# Editing a nanobody against CheD

The target is CheD, a probable chemoreceptor glutamine deamidase from bacteria. The binder is a 115-residue nanobody.

Target sequence: MAKQSINGESATAPCSGDRSKFYLHPGQLFVSPESCAVTTILGSCVSVCLWDPLTEIGGINHFLLPMDVGDDQASLRFGNHAVRELIEEILGLGAEQMRLRAKLFGGACVLEAFRSRENHLGTKNVQIAREVLQAADIPIVGHDVGGDRGRKLIFHTDNGSAWIKQL

Starting nanobody: QVQLVESGGGLVQAGGSLRLSCAASGFTSSIKGVAWYRQAPGKEREWVAAIQSRNGGTKYADSVKGRFTISRDNAKNTVYLQMNSLKPEDTAVYYCYVKEGGEYWGQGTQVTVSA

Co-folded model of the target and the binder:
Amino acid sequence: MAKQSINGESATAPCSGDRSKFYLHPGQLFVSPESCAVTTILGSCVSVCLWDPLTEIGGINHFLLPMDVGDDQASLRFGNHAVRELIEEILGLGAEQMRLRAKLFGGACVLEAFRSRENHLGTKNVQIAREVLQAADIPIVGHDVGGDRGRKLIFHTDNGSAWIKQL
Amino acid sequence: QVQLVESGGGLVQAGGSLRLSCAASGFTSSIKGVAWYRQAPGKEREWVAAIQSRNGGTKYADSVKGRFTISRDNAKNTVYLQMNSLKPEDTAVYYCYVKEGGEYWGQGTQVTVSA
């Protein structure tokens, strides 16, 4: 299957230029004032990508579950906390909320046994990300969510460029 | 009580240098990032520079790049803005800013650069 790029066409791997490279593991959050190319692998997990086009400050998370059902653990594995924390860290470096743009990726159902379920884990993860972004009045300007195949994502934190390869 | 206190402003001739300090106190957790802003009379507040705790990364507005340096002393919980080769256009009140649950601004410190 050919690679696909969000917000552009590409038949080849994305050019990251002089950007620092970072691999984002599940449950991690990455925010940088510097231009970075961040790579992550998504199944039912979701990445929210945020950036301010003017300051070029951006970040990305990779959360596994939609909501913390236990005591307040402030865990980045949960979407409700992970998305809010991503927003807070980007704003803390001087990004402006009114300029923030989001892209949303992942949320697949890669296990065949769960594909007939209306509200599988991937769907729940996508929904919590949409809810938190909407509550913060942050527009989602690109997405590639759902389906039954995993994804490799490369995100550039400064300008919001994103490339997806289905796995 | 959370506080941000700027200091180090003053009057300086063009071409001179100043070092601003932003001392933070009362935060219950480590500050993840600090930004400097400035506001000249009659103008909108503008972003100047930021430093991140996670990796020490820094970023500067184009108007100050190469002249200003932001740095941090974790032991003193203080962020500095070294301002070199100052120009009259750098005249403004300078504020430090932190967002950790809420928005926190310092009171500001005046920098005046005379021709």

The site combines a helical stretch of the target, carrying acidic Glu85, Glu88 and Glu89 and nonpolar Leu91 and Leu93, with a strand and loop around Val31, Pro33 and Glu34. Numbering is sequential along each chain, rather than by an antibody scheme.

All structures and binding effects here are computed, not measured in a laboratory. Each mutant is built from and compared with the baseline, the best design so far. Edits always refer to the binder.

## 1. Q52D

Problem: Binder Gln52, in CDR2, hydrogen-bonds to the target's Val31 backbone and packs against Pro33 and Leu93. True or false: Q52D strengthens predicted binding.

Solution: True, it improves greatly, and this mutant becomes the baseline. Asp52 keeps only the Pro33 contact, while binder Asn55 takes over the bond to Val31. A shorter side chain may let the loop settle closer.

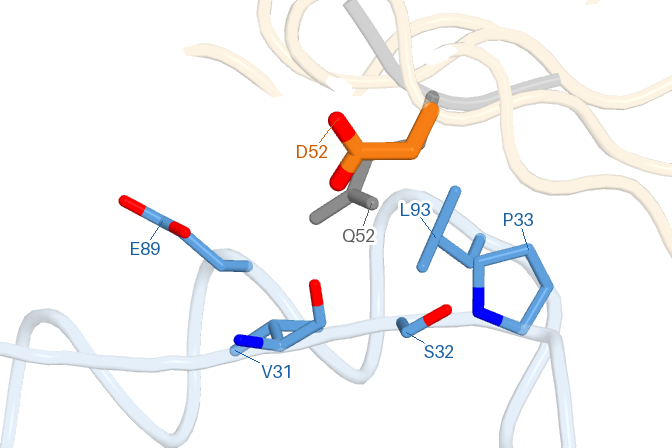
Q52D near target Val31, Pro33 and Leu93, with the old side chain gray, the new one orange and target residues blue. Each close-up shows one of several predicted models, with close polar atoms joined by dashes; the discussion ignores those that don't recur across predictions.

## 2. T58A

Problem: Binder Thr58, in CDR2, grazes target Pro33 and Glu34. Is the interaction likely to be reinforced by T58A?

Solution: No, it is likely left about as is, and the baseline stays. Alanine grazes the same residues, suggesting that threonine's hydroxyl and methyl add little.

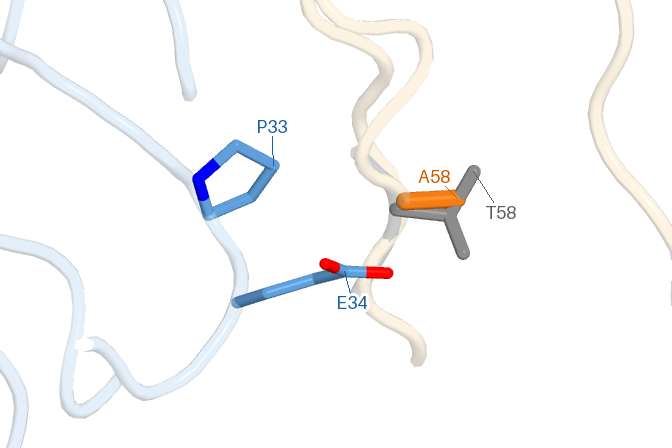
T58A beside target Pro33 and Glu34.

## 3. A35G

Problem: Binder Ala35, in CDR1, lightly touches target Gly92, Leu93 and Gly94. Describe the predicted binding consequence of A35G.

Solution: Decline. It is large, and the mutant has no reliable docked position. Removing the methyl may leave a gap or loosen the binder's backbone.

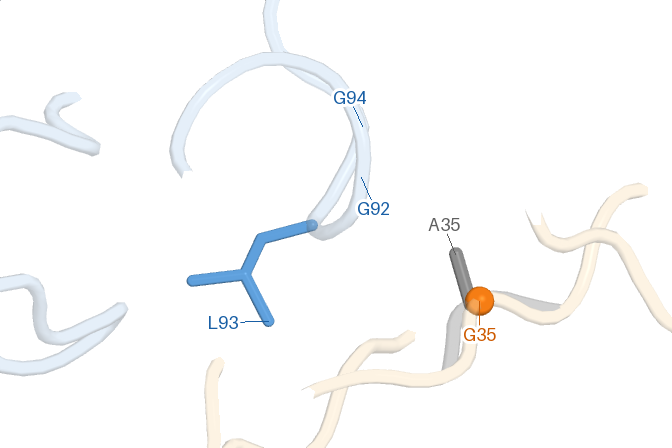
A35G, overlaid on the baseline pose, with target Gly92, Leu93 and Gly94.

## 4. K99Y

Problem: Binder Lys99, in CDR3, lies against target Glu88 and Leu91. True or false: K99Y strengthens predicted binding.

Solution: False; it gets much weaker, and the complex becomes uncertain. Lysine offers a flexible carbon chain for the leucine and a positive charge near the glutamate, a combination that bulky, neutral tyrosine probably cannot replace.

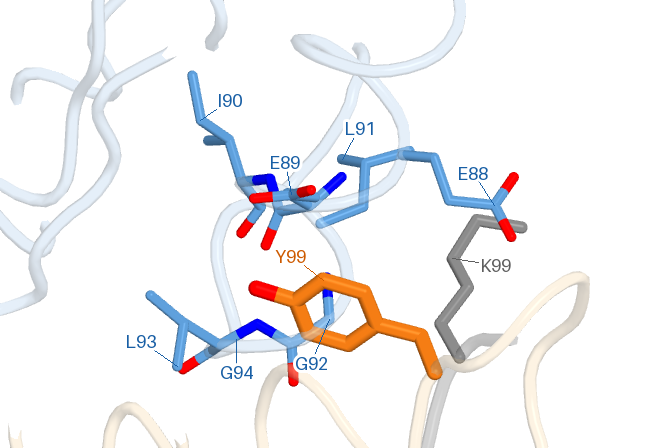
K99Y, overlaid on the baseline pose, with target Glu88 through Gly94.

## 5. A35N

Problem: Binder Ala35 sits at the edge of contact with target Gly92, Leu93 and Gly94. Is the interaction likely to be reinforced by A35N?

Solution: No, it is likely badly undermined, with no dependable pose. Asparagine may be too large or polar here. Together with A35G, this suggests a space suited to a methyl group.

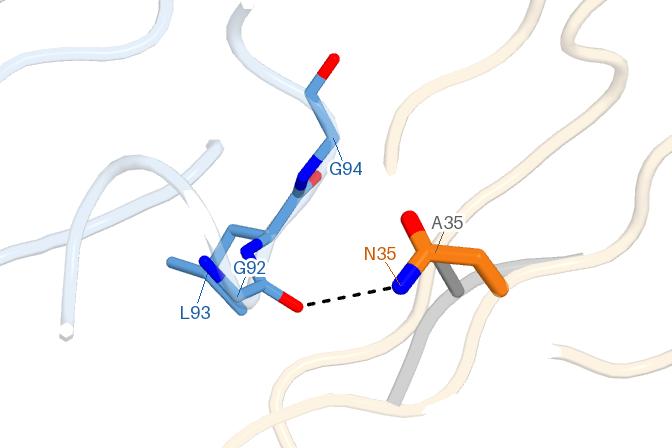
A35N near target Gly92, Leu93 and Gly94.

## 6. K32L

Problem: Binder Lys32, in CDR1, forms a salt bridge with target Glu85 and rests on Glu89. Describe the predicted binding consequence of K32L.

Solution: Decline. The drop is steep, and the binder's placement is unclear. Leucine puts a greasy group beside two carboxylates, which probably favor a positive partner.

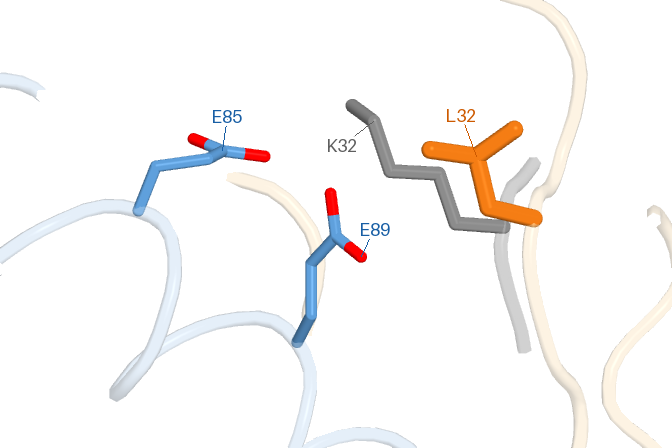
K32L, overlaid on the baseline pose, with target Glu85 and Glu89.

## 7. G57S

Problem: Binder Gly57, in CDR2, brushes target Pro33 and Glu34. True or false: G57S strengthens predicted binding.

Solution: False; it gets weaker. Serine packs against both, but binder Asn55 and Lys59 lose their hydrogen bonds to the backbone of target Val31 and Pro33, respectively. The small added contact apparently does not repay that loss.

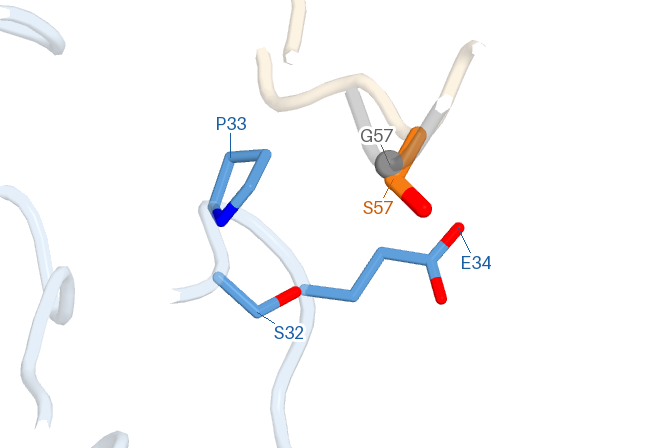
G57S beside target Ser32, Pro33 and Glu34.

## 8. G57D

Problem: Binder Gly57 makes only glancing contact with target Pro33 and Glu34. Is the interaction likely to be reinforced by G57D?

Solution: No, it is likely severely undermined, and no trustworthy pose emerges. Repulsion between the new carboxylate and Glu34 is a plausible cause.

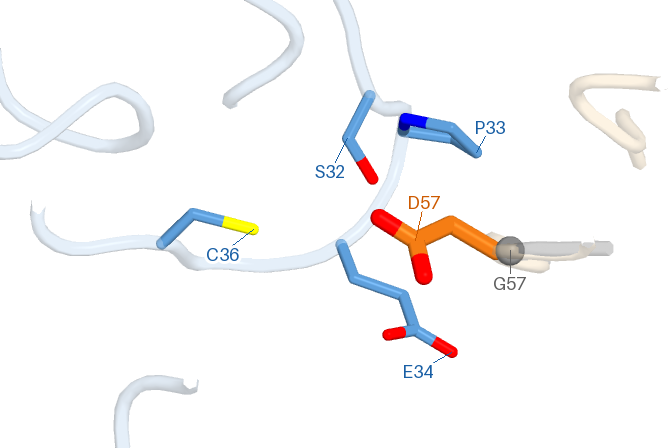
G57D, overlaid on the baseline pose, with target Ser32, Pro33, Glu34 and Cys36.

## 9. G101E

Problem: Binder Gly101, in CDR3, hydrogen-bonds through its backbone to target Glu88. Describe the predicted binding consequence of G101E.

Solution: Decline. Glu101 holds no stable contact, and binder Asn55 loses its bond to target Val31. Like charges probably push the loop away from Glu88.

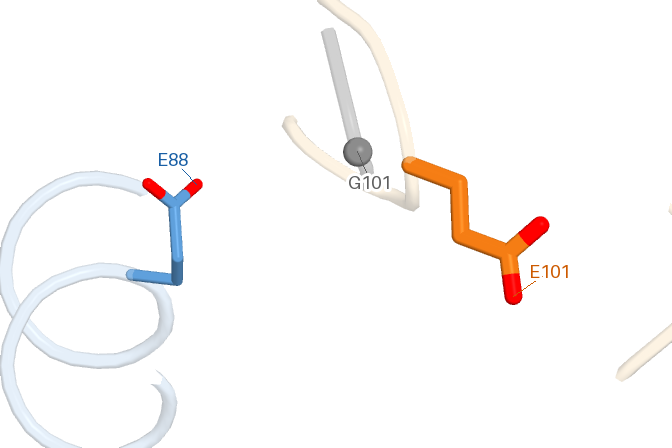
G101E with target Glu88.

## 10. G102D

Problem: Binder Gly102, in CDR3, just reaches target Glu88. True or false: G102D strengthens predicted binding.

Solution: False; it weakens. Asp102 has no lasting contact. Binder Lys59 gains a salt bridge with target Glu56, but Asn55 loses its bond to target Val31. Negative charge near the acidic helix, or reduced loop flexibility, may be responsible.

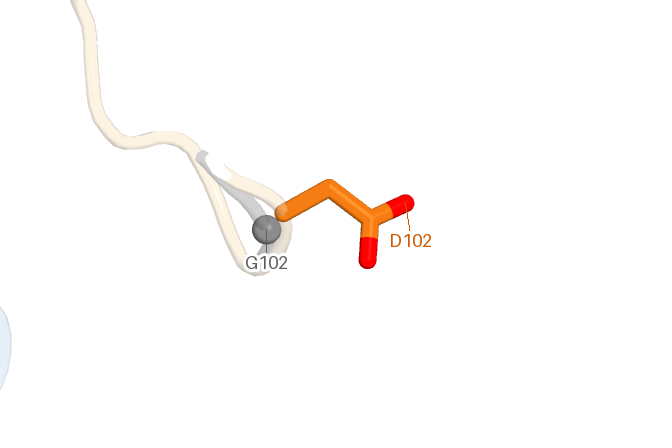
G102D, with no target residue close enough to draw.

## 11. D52S

Problem: Binder Asp52 packs against target Pro33. Is the interaction likely to be reinforced by D52S?

Solution: Yes, likely reinforced, and this mutant becomes the baseline. Ser52 touches both Pro33 and Leu93, and binder Arg54 reaches target Leu29. The gain comes despite binder Lys32 losing its salt bridge to Glu85 and Asn55 its bond to Val31. A small, neutral residue probably suits these nonpolar neighbors better than a carboxylate.

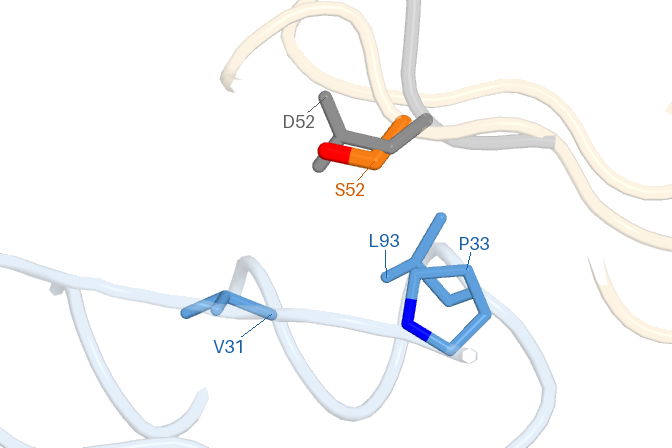
D52S near target Val31, Pro33 and Leu93.

## 12. E103R

Problem: Binder Glu103, in CDR3, has no persistent contact with the target. Describe the predicted binding consequence of E103R.

Solution: Decline. It is large, although Arg103 also stays clear of the target. Binder Lys99 trades packing on target Glu88 for a salt bridge, and Gly101 loses its backbone bond to that residue. The loop may shift, but these contacts hardly explain so large a drop.

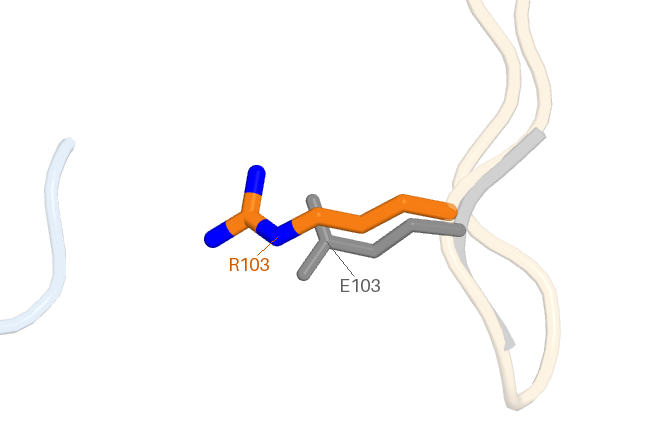
E103R, with no target residue within drawing range.

## 13. G57Y

Problem: Binder Gly57 still only skims target Pro33 and Glu34. True or false: G57Y strengthens predicted binding.

Solution: False; it gets weaker. Yet tyrosine packs against Pro33, Glu34 and Cys36, and binder Asn55 regains its bond to target Val31. The contacts leave the decline unexplained, though the ring may fit awkwardly.

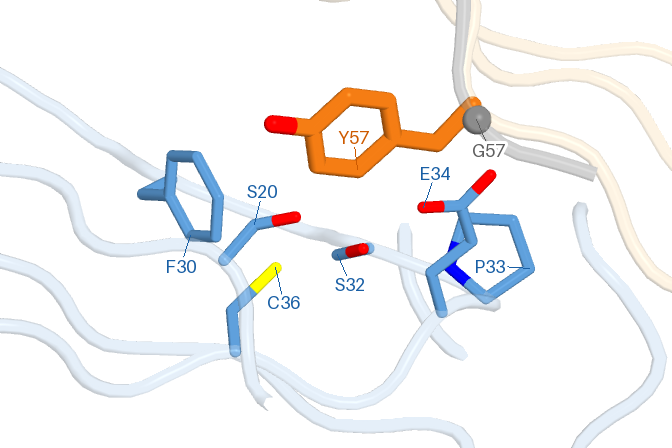
G57Y among target Phe30, Ser32, Pro33, Glu34 and Cys36.

## 14. K59P

Problem: Binder Lys59, in CDR2, rests against target Pro33. Is the interaction likely to be reinforced by K59P?

Solution: No, it is likely strongly undermined, leaving the docking in doubt. Proline lacks lysine's reach and charge, and may also distort the binder's backbone.

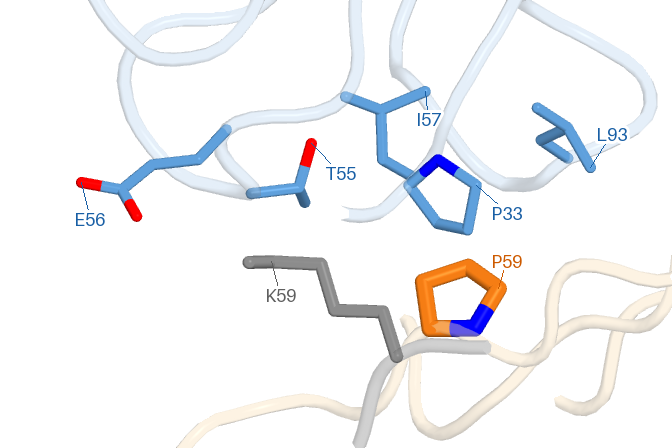
K59P near target Pro33, Thr55 and Glu56.

## 15. G57I

Problem: Binder Gly57 lightly meets target Pro33 and Glu34. Describe the predicted binding consequence of G57I.

Solution: Improvement. This mutant becomes the baseline. Isoleucine packs against target Phe22, Phe30, Ser32, Pro33 and Glu34. Binder Asn55 recovers its bond to target Val31, and Lys59 adds contact with Glu34. A branched hydrocarbon seems to fit an aromatic patch that neither serine nor tyrosine engages.

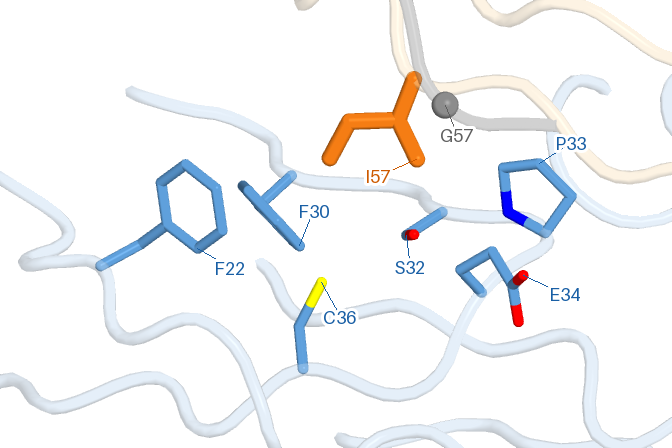
G57I among target Phe22, Phe30, Ser32, Pro33 and Glu34.

## 16. G101N

Problem: The backbone of binder Gly101 hydrogen-bonds to target Glu88. True or false: G101N strengthens predicted binding.

Solution: False; it is essentially unchanged, and the baseline stays. Asparagine preserves the bond, suggesting that glutamate's earlier cost comes from its charge or length rather than a need for glycine.

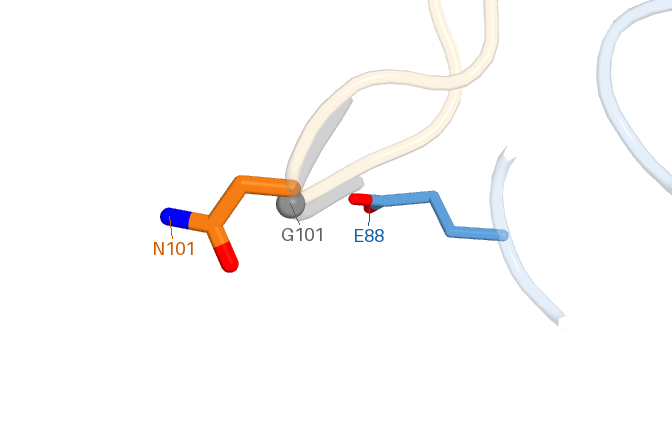
G101N with target Glu88.

## 17. S52V

Problem: Binder Ser52 now packs against target Leu93. Is the interaction likely to be reinforced by S52V?

Solution: No, it is likely left much as is, so serine stays. Valine touches target Val31 and Pro33 as well as Leu93, without clear benefit. Being compact and uncharged may be enough here.

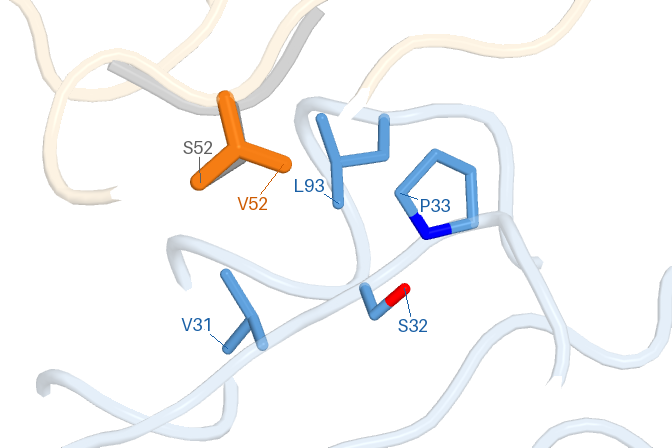
S52V near target Val31, Pro33 and Leu93.

## What this target wants

The best design is the mutant from trial 15, Q52S+G57I relative to the start. Its predicted binding is far better than the starting nanobody's, and its interface is modelled with confidence.

Final sequence: QVQLVESGGGLVQAGGSLRLSCAASGFTSSIKGVAWYRQAPGKEREWVAAISSRNGITKYADSVKGRFTISRDNAKNTVYLQMNSLKPEDTAVYYCYVKEGGEYWGQGTQVTVSA

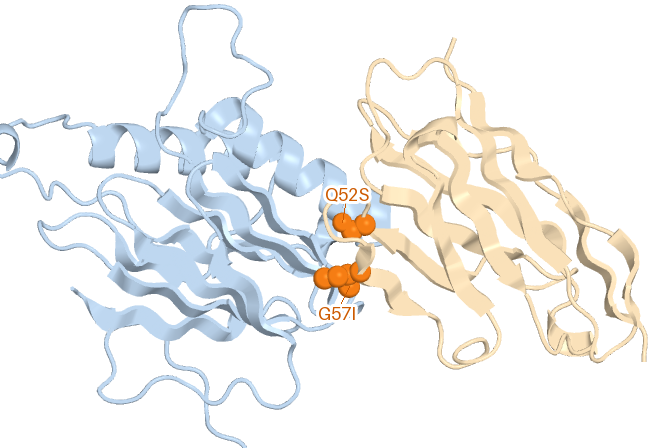
The final complex, with the target pale blue, the binder pale orange and side chains that differ from the start as orange spheres.

In CDR2, the predictions favor a compact, neutral residue at 52, either serine or valine, against target Leu93, and isoleucine at 57 against target Phe22 and Phe30. They also favor keeping Lys59, which hydrogen-bonds to the backbone of target Pro33 and Thr55.

Along the target's helix, they favor binder Lys32 and Lys99 near the glutamates, alanine at 35, and glycine or asparagine at 101 to keep the backbone bond to Glu88. Binder Trp47 and Ala50 contact target Leu93, Arg54 forms a salt bridge with Glu89, Asn55 bonds to Val31, and Tyr97 lies on Gly92. These residues are untested, as is binder Glu100, which sits near the like charges of target Glu85 and Glu88.

The predictions argue against acidic side chains at binder positions 57, 101 and 102, serine or tyrosine at 57, and proline at 59. Positive charge is no general remedy for this acidic site, as E103R shows, and extra contacts alone do not ensure better predicted binding.